# Changing an antibody Fv at its interface with PPT2

This site on human PPT2, a lysosomal thioesterase, posed a mixed chemical problem. A binder had to cover aromatic and aliphatic side chains on several helices while accommodating a glutamate and several arginines around them. All structures and outcomes here are computed predictions that have not been verified by measurement.

Target: SYKPVIVVHGLFDSSYSFRHLLEYINETHPGTVVTVLDLFDGRESLRPLWEQVQGFREAVVPIMAKAPQGVHLICYSQGGLVCRALLSVMDDHNVDSFISLSSPQMGQYGDTDYLKWLFPTSMRSNLYRICYSPWGQEFSICNYWHDPHHDDLYLNASSFLALINGERDHPNATVWRKNFLRVGHLVLIGGPDDGVITPWQSSFFGFYDANETVLEMEEQLVYLRDSFGLKTLLARGAIVRCPMAGISHTAWHSNRTLYETCIEPWLS

Starting Fv: VH: QVQLVQSGAEVKKPGSSVKVSCKASGGTFSSYAISWVRQAPGQGLEYLGYIIPIFGTAEYNEKFKGRVTITADKSTSTAYMELSSLRSEDTAVYYCARVDFDEYGSYGMDVWGQGTMVTVSS VL: DVVMTQSPLSLPVTLGQPASISCRSSQSLVWRDGNTYLNWFQQRPGQSPRRLIYKVSDRDSGVPDRFSGSGSGTDFTLKISRVEAEDVGVYYCMQGTHWPYTFGQGTKLEIK

In silico complex, binder last:
Amino acid sequence: SYKPVIVVHGLFDSSYSFRHLLEYINETHPGTVVTVLDLFDGRESLRPLWEQVQGFREAVVPIMAKAPQGVHLICYSQGGLVCRALLSVMDDHNVDSFISLSSPQMGQYGDTDYLKWLFPTSMRSNLYRICYSPWGQEFSICNYWHDPHHDDLYLNASSFLALINGERDHPNATVWRKNFLRVGHLVLIGGPDDGVITPWQSSFFGFYDANETVLEMEEQLVYLRDSFGLKTLLARGAIVRCPMAGISHTAWHSNRTLYETCIEPWLS
Amino acid sequence: QVQLVQSGAEVKKPGSSVKVSCKASGGTFSSYAISWVRQAPGQGLEYLGYIIPIFGTAEYNEKFKGRVTITADKSTSTAYMELSSLRSEDTAVYYCARVDFDEYGSYGMDVWGQGTMVTVSS
Amino acid sequence: DVVMTQSPLSLPVTLGQPASISCRSSQSLVWRDGNTYLNWFQQRPGQSPRRLIYKVSDRDSGVPDRFSGSGSGTDFTLKISRVEAEDVGVYYCMQGTHWPYTFGQGTKLEIK
């Protein structure tokens, strides 16, 4: 039989969004137990990410306990950050495949359609003023906002991303790295036509330098220092990169070709 | 100059709800936060919650546990605070206040509305 | 919740004399960026509060320089170098570091 699959949704999202993904899994892996976690839906997805991590941790514990052979995680958008933090804080997780579905793993620096609708001018150059404040850090978007032009503010103010990336000193960093490295495979999915994740290479641990030139994962300081285990995972052959063009942000979990190519092979 | 103008005084019965509006003029409404603070007669100030209109959602003081809802309408530059299941101890002046986000870190409610008296009596 | 304790709660002062109000927090108010988000507000009788001081010692625009703030960590002070008649009212400290943000009890300043 197949390992159980746990699905974690993204910002402004809910379990209903994954109905097509569930159909694909049922067709290719019949009998697989799939749980789409119904927590922090809609506006609740703006709760602080550490609060979300704690809630999802409580939900996954009994699922993992019933599956001693292991489980898989499919984590979409903001949910991929929640899942990476879960893997760091849980010393007893049994995750085989961690499938990161168009997630802003190195942060976000872009005007979403949501922000553009609200402001006729770009807000990305000014959002740091809100996000790198105590008021802003109470909202999940600000927990992974990464302004490459204010990196010192990011490093000092981030309550979440700078910590789980090992960019700011934390007493648990060594334990978090050890826990994360227990994962069997890290499957990175994303693409240039996403339209929301900015830069889209954030889904592959790439990000902007101060000139907004994208540096790939292997050029990032957190990779070079192996801060949370990326270099070790790559050397072990555990990182799978699956880029796909032509898919918009809301379509990653409802594209059959994407599923068959990037997800299905990892659901043993 | 930014100004905040609140809706008028209300008299309510226990168990009902009240919705207070706070209309902003001047400045860029979505670029700052709107806080809600109340003051019972002869008492100090108590923080209810705040909204950052660009995110469209609010943070709430747990003390009010599901009774308060804070919203914003960006098209009219108006924030709202709704308090449900009213009790006599909710009698207070309710203030809205702006929190501006600038490079100097001046995050402490620099502009206040005139206040809205809400009286809860049977 | 962070408890903010003000002292004194009532402060009668002779015109032209200095006034000093203490505020103590139950936790450090230094946020992870190194800043301390401690604010002082003045509420004159019948009026909305007005911010005087932010970040411990920074005066708001239009606040007379006879008002000054100082302190660090958990202990903070608002001073008025020479009290004027217009200074009558209640003064509140507030912390903006730890949600939920909280106020001191208030200090009523009166002219004796």

Numbering is sequential along each chain. H: and L: mark the binder's heavy and light chains, and unprefixed residues belong to PPT2. Each candidate was built from and compared with the template, the best design so far.

## Candidate 1: H:F55I/H:D102W

H:F55 in CDR-H2 lay against L127, I130, F139, I141 and C142, while H:D102 in CDR-H3 grazed R129. In this variant, the predicted hold on the target was weaker.

H:I55 reached only F139. H:W102 gained packing and a backbone hydrogen bond with R129, which probably could not repay the lost hydrophobic coverage.

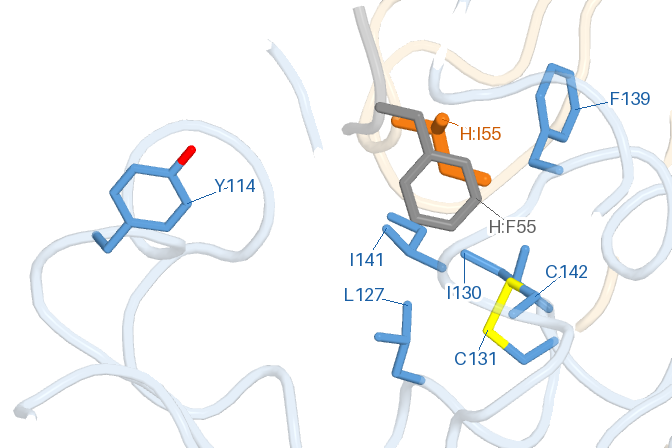
H:F55I near L127, I130 and F139, with the old side chain gray, the new one orange and target residues blue. Each close-up shows one of several predicted models, with close polar atoms joined by dashes; the text goes by what most predictions agree on, which may be fewer bonds.

## Candidate 2: H:I54L/H:E59N

In CDR-H2, H:I54 touched F119 and M123, and H:E59 formed a salt bridge with R47 but sat close to E138. The predicted affinity exceeded the template's, and both changes were kept.

H:L54 retained F119, and H:N59 met F139. Relieving repulsion from E138 may have outweighed losing the salt bridge, although neither change was tested alone.

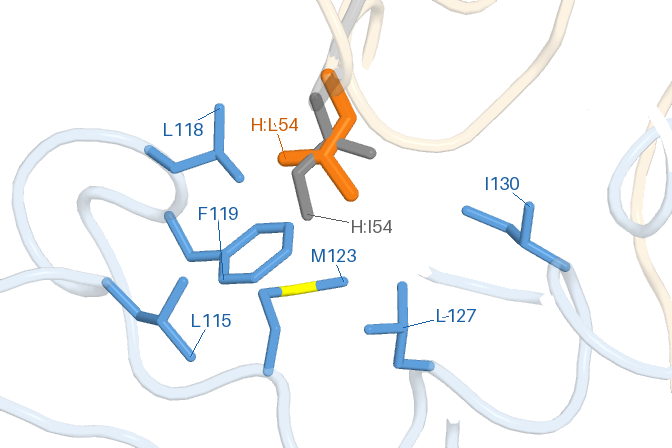
H:I54L with L115, F119, M123 and L127.

## Candidate 3: H:T57W

H:T57 in CDR-H2 rested on L46 and F139. The modelled tryptophan appeared to impair binding.

It contacted F12, R43 and L46 and hydrogen-bonded to Y114, but H:F55 lost L127 and I130. The large ring plausibly shifted the loop off that hydrophobic patch.

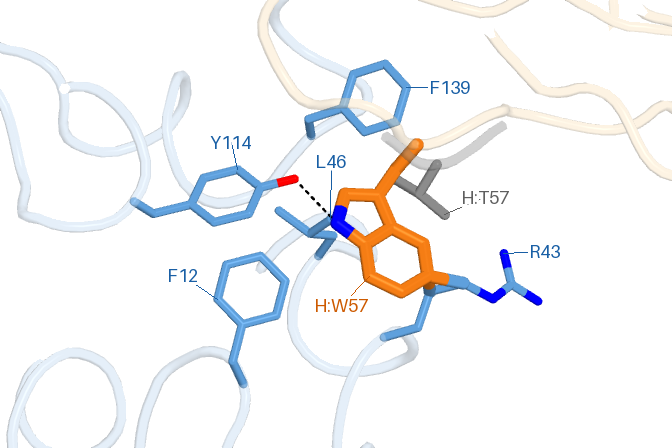
H:T57W with F12, R43, L46, Y114 and F139.

## Candidate 4: H:L54I/L:Y101R

H:L54 touched F119. L:Y101 in CDR-L3 lay against W135 and hydrogen-bonded to the backbones of P134 and W135. With these changes adopted, the target was expected to be held slightly more tightly, so this became the template.

H:I54 reached L115, M123 and L127. L:R101 stayed against W135 and formed a salt bridge with E138, which also gained a hydrogen bond from H:Y50. Pairing that carboxylate was a likely contributor.

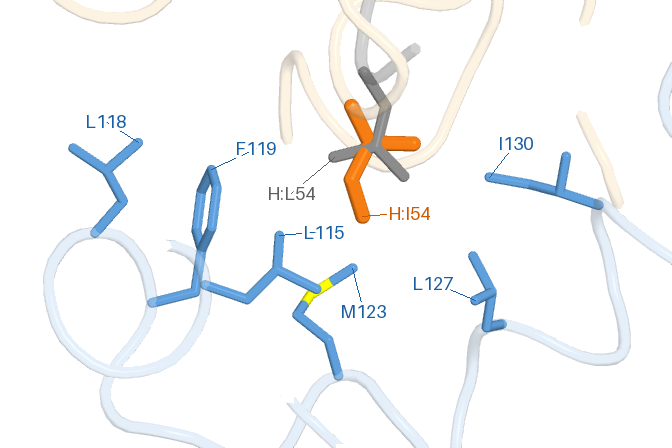
H:L54I with L115, F119, M123 and L127.

## Candidate 5: H:A58V/L:R101Y

H:A58 in CDR-H2 had no stable contact, while L:R101 engaged W135 and E138. This variant looked like a far worse binder than the template in the prediction.

H:V58 only brushed F139. The tyrosine recovered its hydrogen bonds to the target backbone, but E138 lost both the salt bridge and the H:Y50 bond, which probably mattered more.

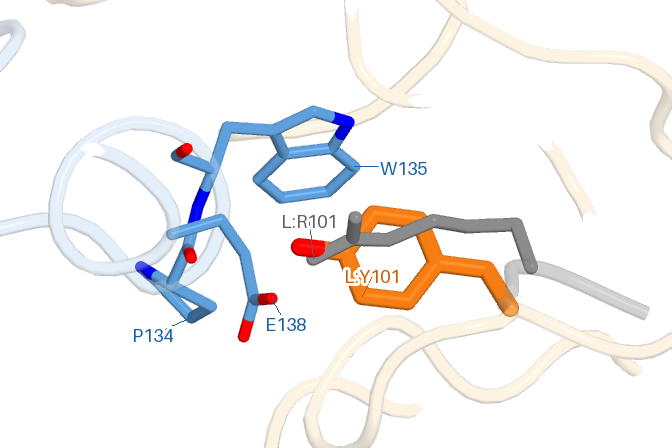
L:R101Y with P134, W135 and E138.

## Candidate 6: H:T57A/L:K55E

H:T57 touched L46 and F139, and L:K55 in CDR-L2 made no lasting contact. With both changes in place, the binder appeared to match the template in computed affinity, and neither was kept.

H:A57 retained only F139, and L:E55 found no partner. The charge reversal presumably lay too far from the target to matter.

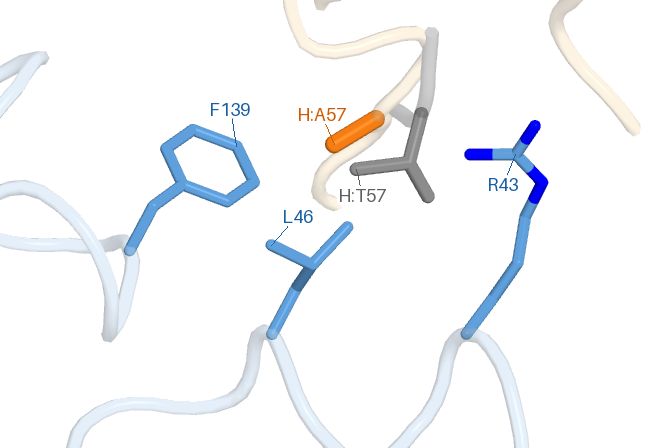
H:T57A with R43, L46 and F139.

## Candidate 7: H:S31N/H:T57A

H:S31 in CDR-H1 grazed I130, and H:T57 again began on L46 and F139. The predicted hold was essentially unchanged, so the template stayed.

H:N31 skimmed M123 and I130, while H:A57 kept both contacts. Together with candidate 6, this suggested that the threonine hydroxyl was dispensable.

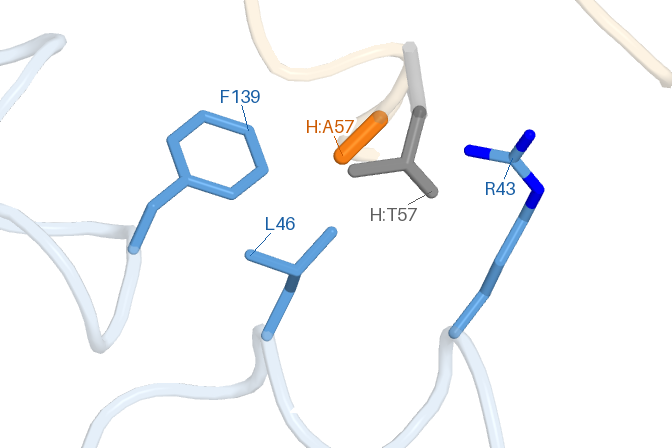
H:T57A beside R43, L46 and F139.

## Candidate 8: H:F101L/L:R101Y

H:F101 in CDR-H3 covered R129, I130, S133 and W135, while L:R101 touched W135 and paired with E138. The computed affinity trailed the template's by a wide margin.

H:L101 kept only I130 and W135, L:Y101 kept W135, and E138 again lost its salt bridge and the H:Y50 bond. Two large drops sharing L:R101Y implicated the loss of arginine, without isolating it.

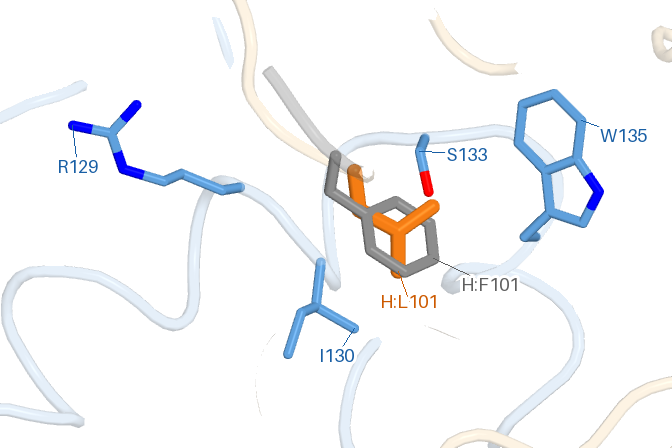
H:F101L with R129, I130, S133 and W135.

## Candidate 9: H:G56E/H:T57A/H:G108P

Neither H:G56 in CDR-H2 nor H:G108 in CDR-H3 had a stable contact, and H:T57 touched L46 and F139. The modelled combination appeared to enhance binding slightly, and all three changes were carried forward.

H:E56 hydrogen-bonded to R43 through its backbone, H:A57 kept F139, and H:P108 settled against W135. H:S106 also bonded to W135 and H:E103 reached Y128, although H:F55 lost I130 and F139. Proline may have stiffened CDR-H3 in a useful shape.

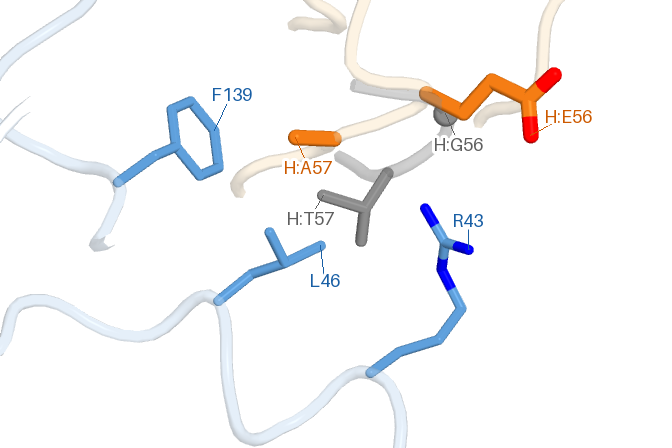
H:G56E/H:T57A with R43, L46 and F139.

## Candidate 10: H:E56G/H:D102G/H:P108G

H:E56 bonded to R43, H:D102 grazed R129, and H:P108 lay on W135. With three glycines adopted, the target was expected to be held slightly more weakly.

The R43 bond survived, needing no binder side chain, and H:G102 still grazed R129. Position H:108 lost W135, and the H:S106 and H:E103 contacts disappeared, pointing tentatively to the missing proline.

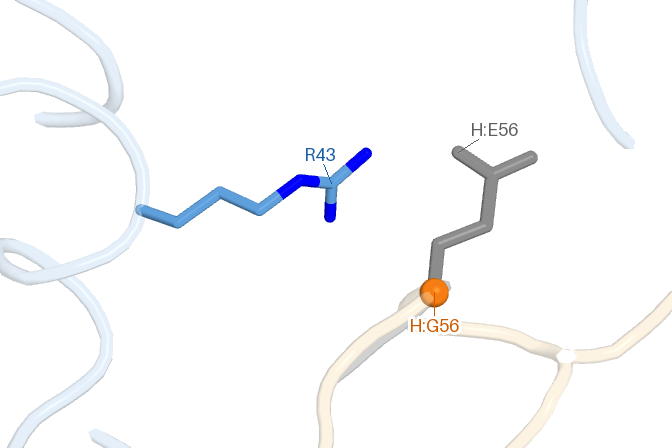
H:E56G with R43.

## Candidate 11: H:E56G/H:F101L/H:P108G

H:E56 bonded to R43, H:F101 spanned R129, I130, S133 and W135, and H:P108 touched W135. In the model, this looked like a worse binder than the template.

The R43 bond persisted, but H:L101 gave up R129 and S133, and H:G108 left W135. H:I54 and H:F55 also traded L127 for I130. The drop exceeded candidate 10's, so leucine may have carried its own cost.

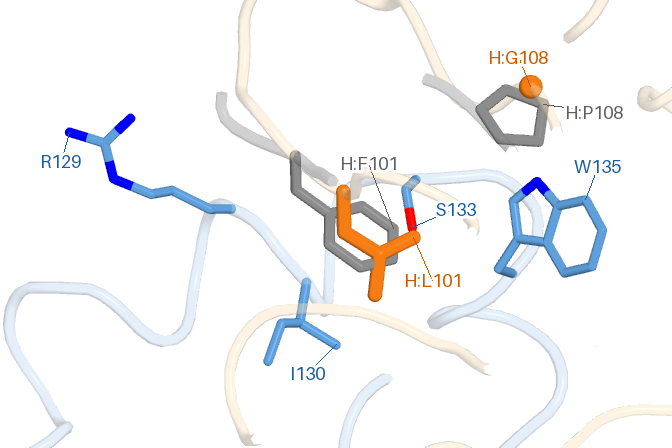
H:F101L/H:P108G with R129, I130, S133 and W135.

## Candidate 12: H:G27Y/L:G96S

H:G27 in CDR-H1 had no regular partner, and L:G96 in CDR-L3 skimmed P134 and W135. With these changes in place, predicted binding roughly matched the template's, and neither was kept.

H:Y27 remained unengaged. L:S96 pressed against W135, apparently adding little to an already well-covered ring.

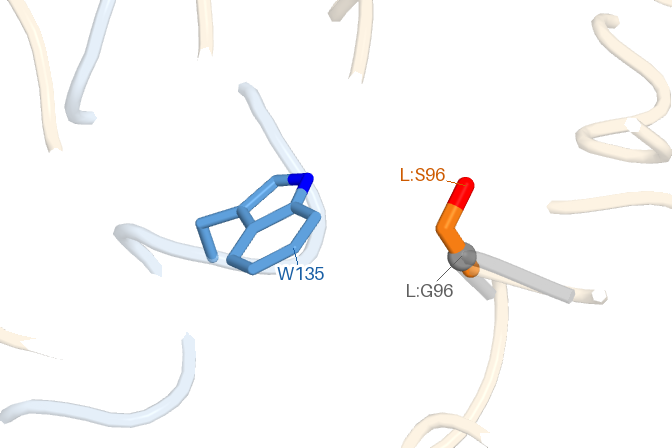
L:G96S with W135.

## Candidate 13: H:E56G/H:A58V/H:P108G

H:E56 bonded to R43, H:A58 now brushed F139, and H:P108 rested on W135. In this variant, the predicted hold was slightly weaker.

H:G56 kept the bond, and H:V58 grazed R47 and F139. The H:108, H:S106 and H:E103 contacts vanished again, and new packing by H:Y107 apparently did not compensate. This mild loss also made H:A58V an unlikely main cause of candidate 5's large one.

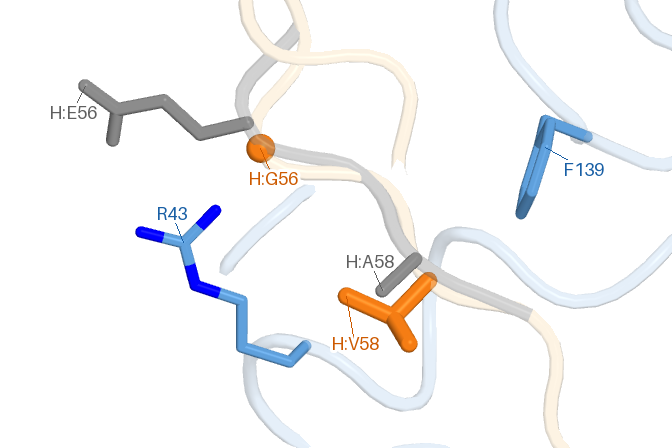
H:E56G/H:A58V with R43 and F139.

## Candidate 14: H:F101V

H:F101 contacted R129, I130, S133 and W135. The predicted affinity with valine about equalled that of the template, which was retained.

H:V101 kept R129 and I130, so an aromatic ring seemed unnecessary here. Valine preserved the R129 contact that leucine lost twice, suggesting that shape mattered more than size, although leucine was never tested alone.

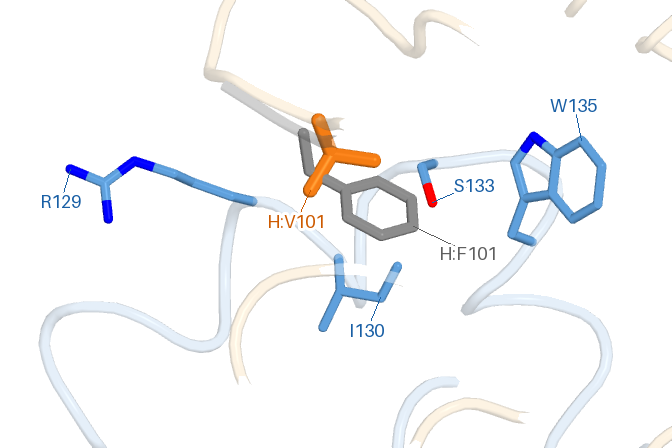
H:F101V with R129, I130, S133 and W135.

## The final design: H:G56E/H:T57A/H:E59N/H:G108P/L:Y101R

Candidate 9 was the best overall, with far better predicted binding than the starting Fv and a confidently modelled interface.

Final Fv: VH: QVQLVQSGAEVKKPGSSVKVSCKASGGTFSSYAISWVRQAPGQGLEYLGYIIPIFEAANYNEKFKGRVTITADKSTSTAYMELSSLRSEDTAVYYCARVDFDEYGSYPMDVWGQGTMVTVSS VL: DVVMTQSPLSLPVTLGQPASISCRSSQSLVWRDGNTYLNWFQQRPGQSPRRLIYKVSDRDSGVPDRFSGSGSGTDFTLKISRVEAEDVGVYYCMQGTHWPRTFGQGTKLEIK

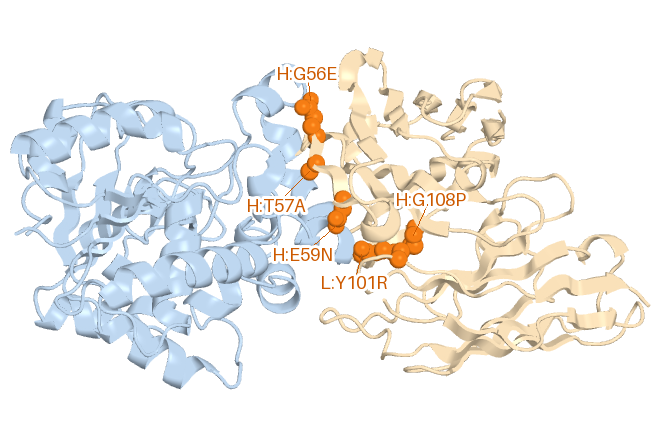
The final complex, with PPT2 pale blue, the binder pale orange and side chains that differ from the start as orange spheres.

## What PPT2 wanted from a binder

The predictions favored surrounding W135 from both chains, using H:Y47, H:Y50, H:V99, H:P108 and L:R101, with a hydrogen bond from H:S106. Near E138, they favored arginine at L:101 and neutral asparagine at H:59, which hydrogen-bonded to R47 in the final model. These preferences were inferred from combined changes.

On the hydrophobic patch around L127, they favored an aliphatic residue at H:54 and an aromatic one at H:55, with a small side chain at H:57. Either phenylalanine or valine suited H:101. L:W31 and L:R32 covered the region around A157 but were never varied.

The clearest thing to avoid was tryptophan at H:57. The predictions also disfavored combinations that shrank H:F55, put leucine at H:101, returned H:108 to glycine or, above all, left E138 without its arginine partner.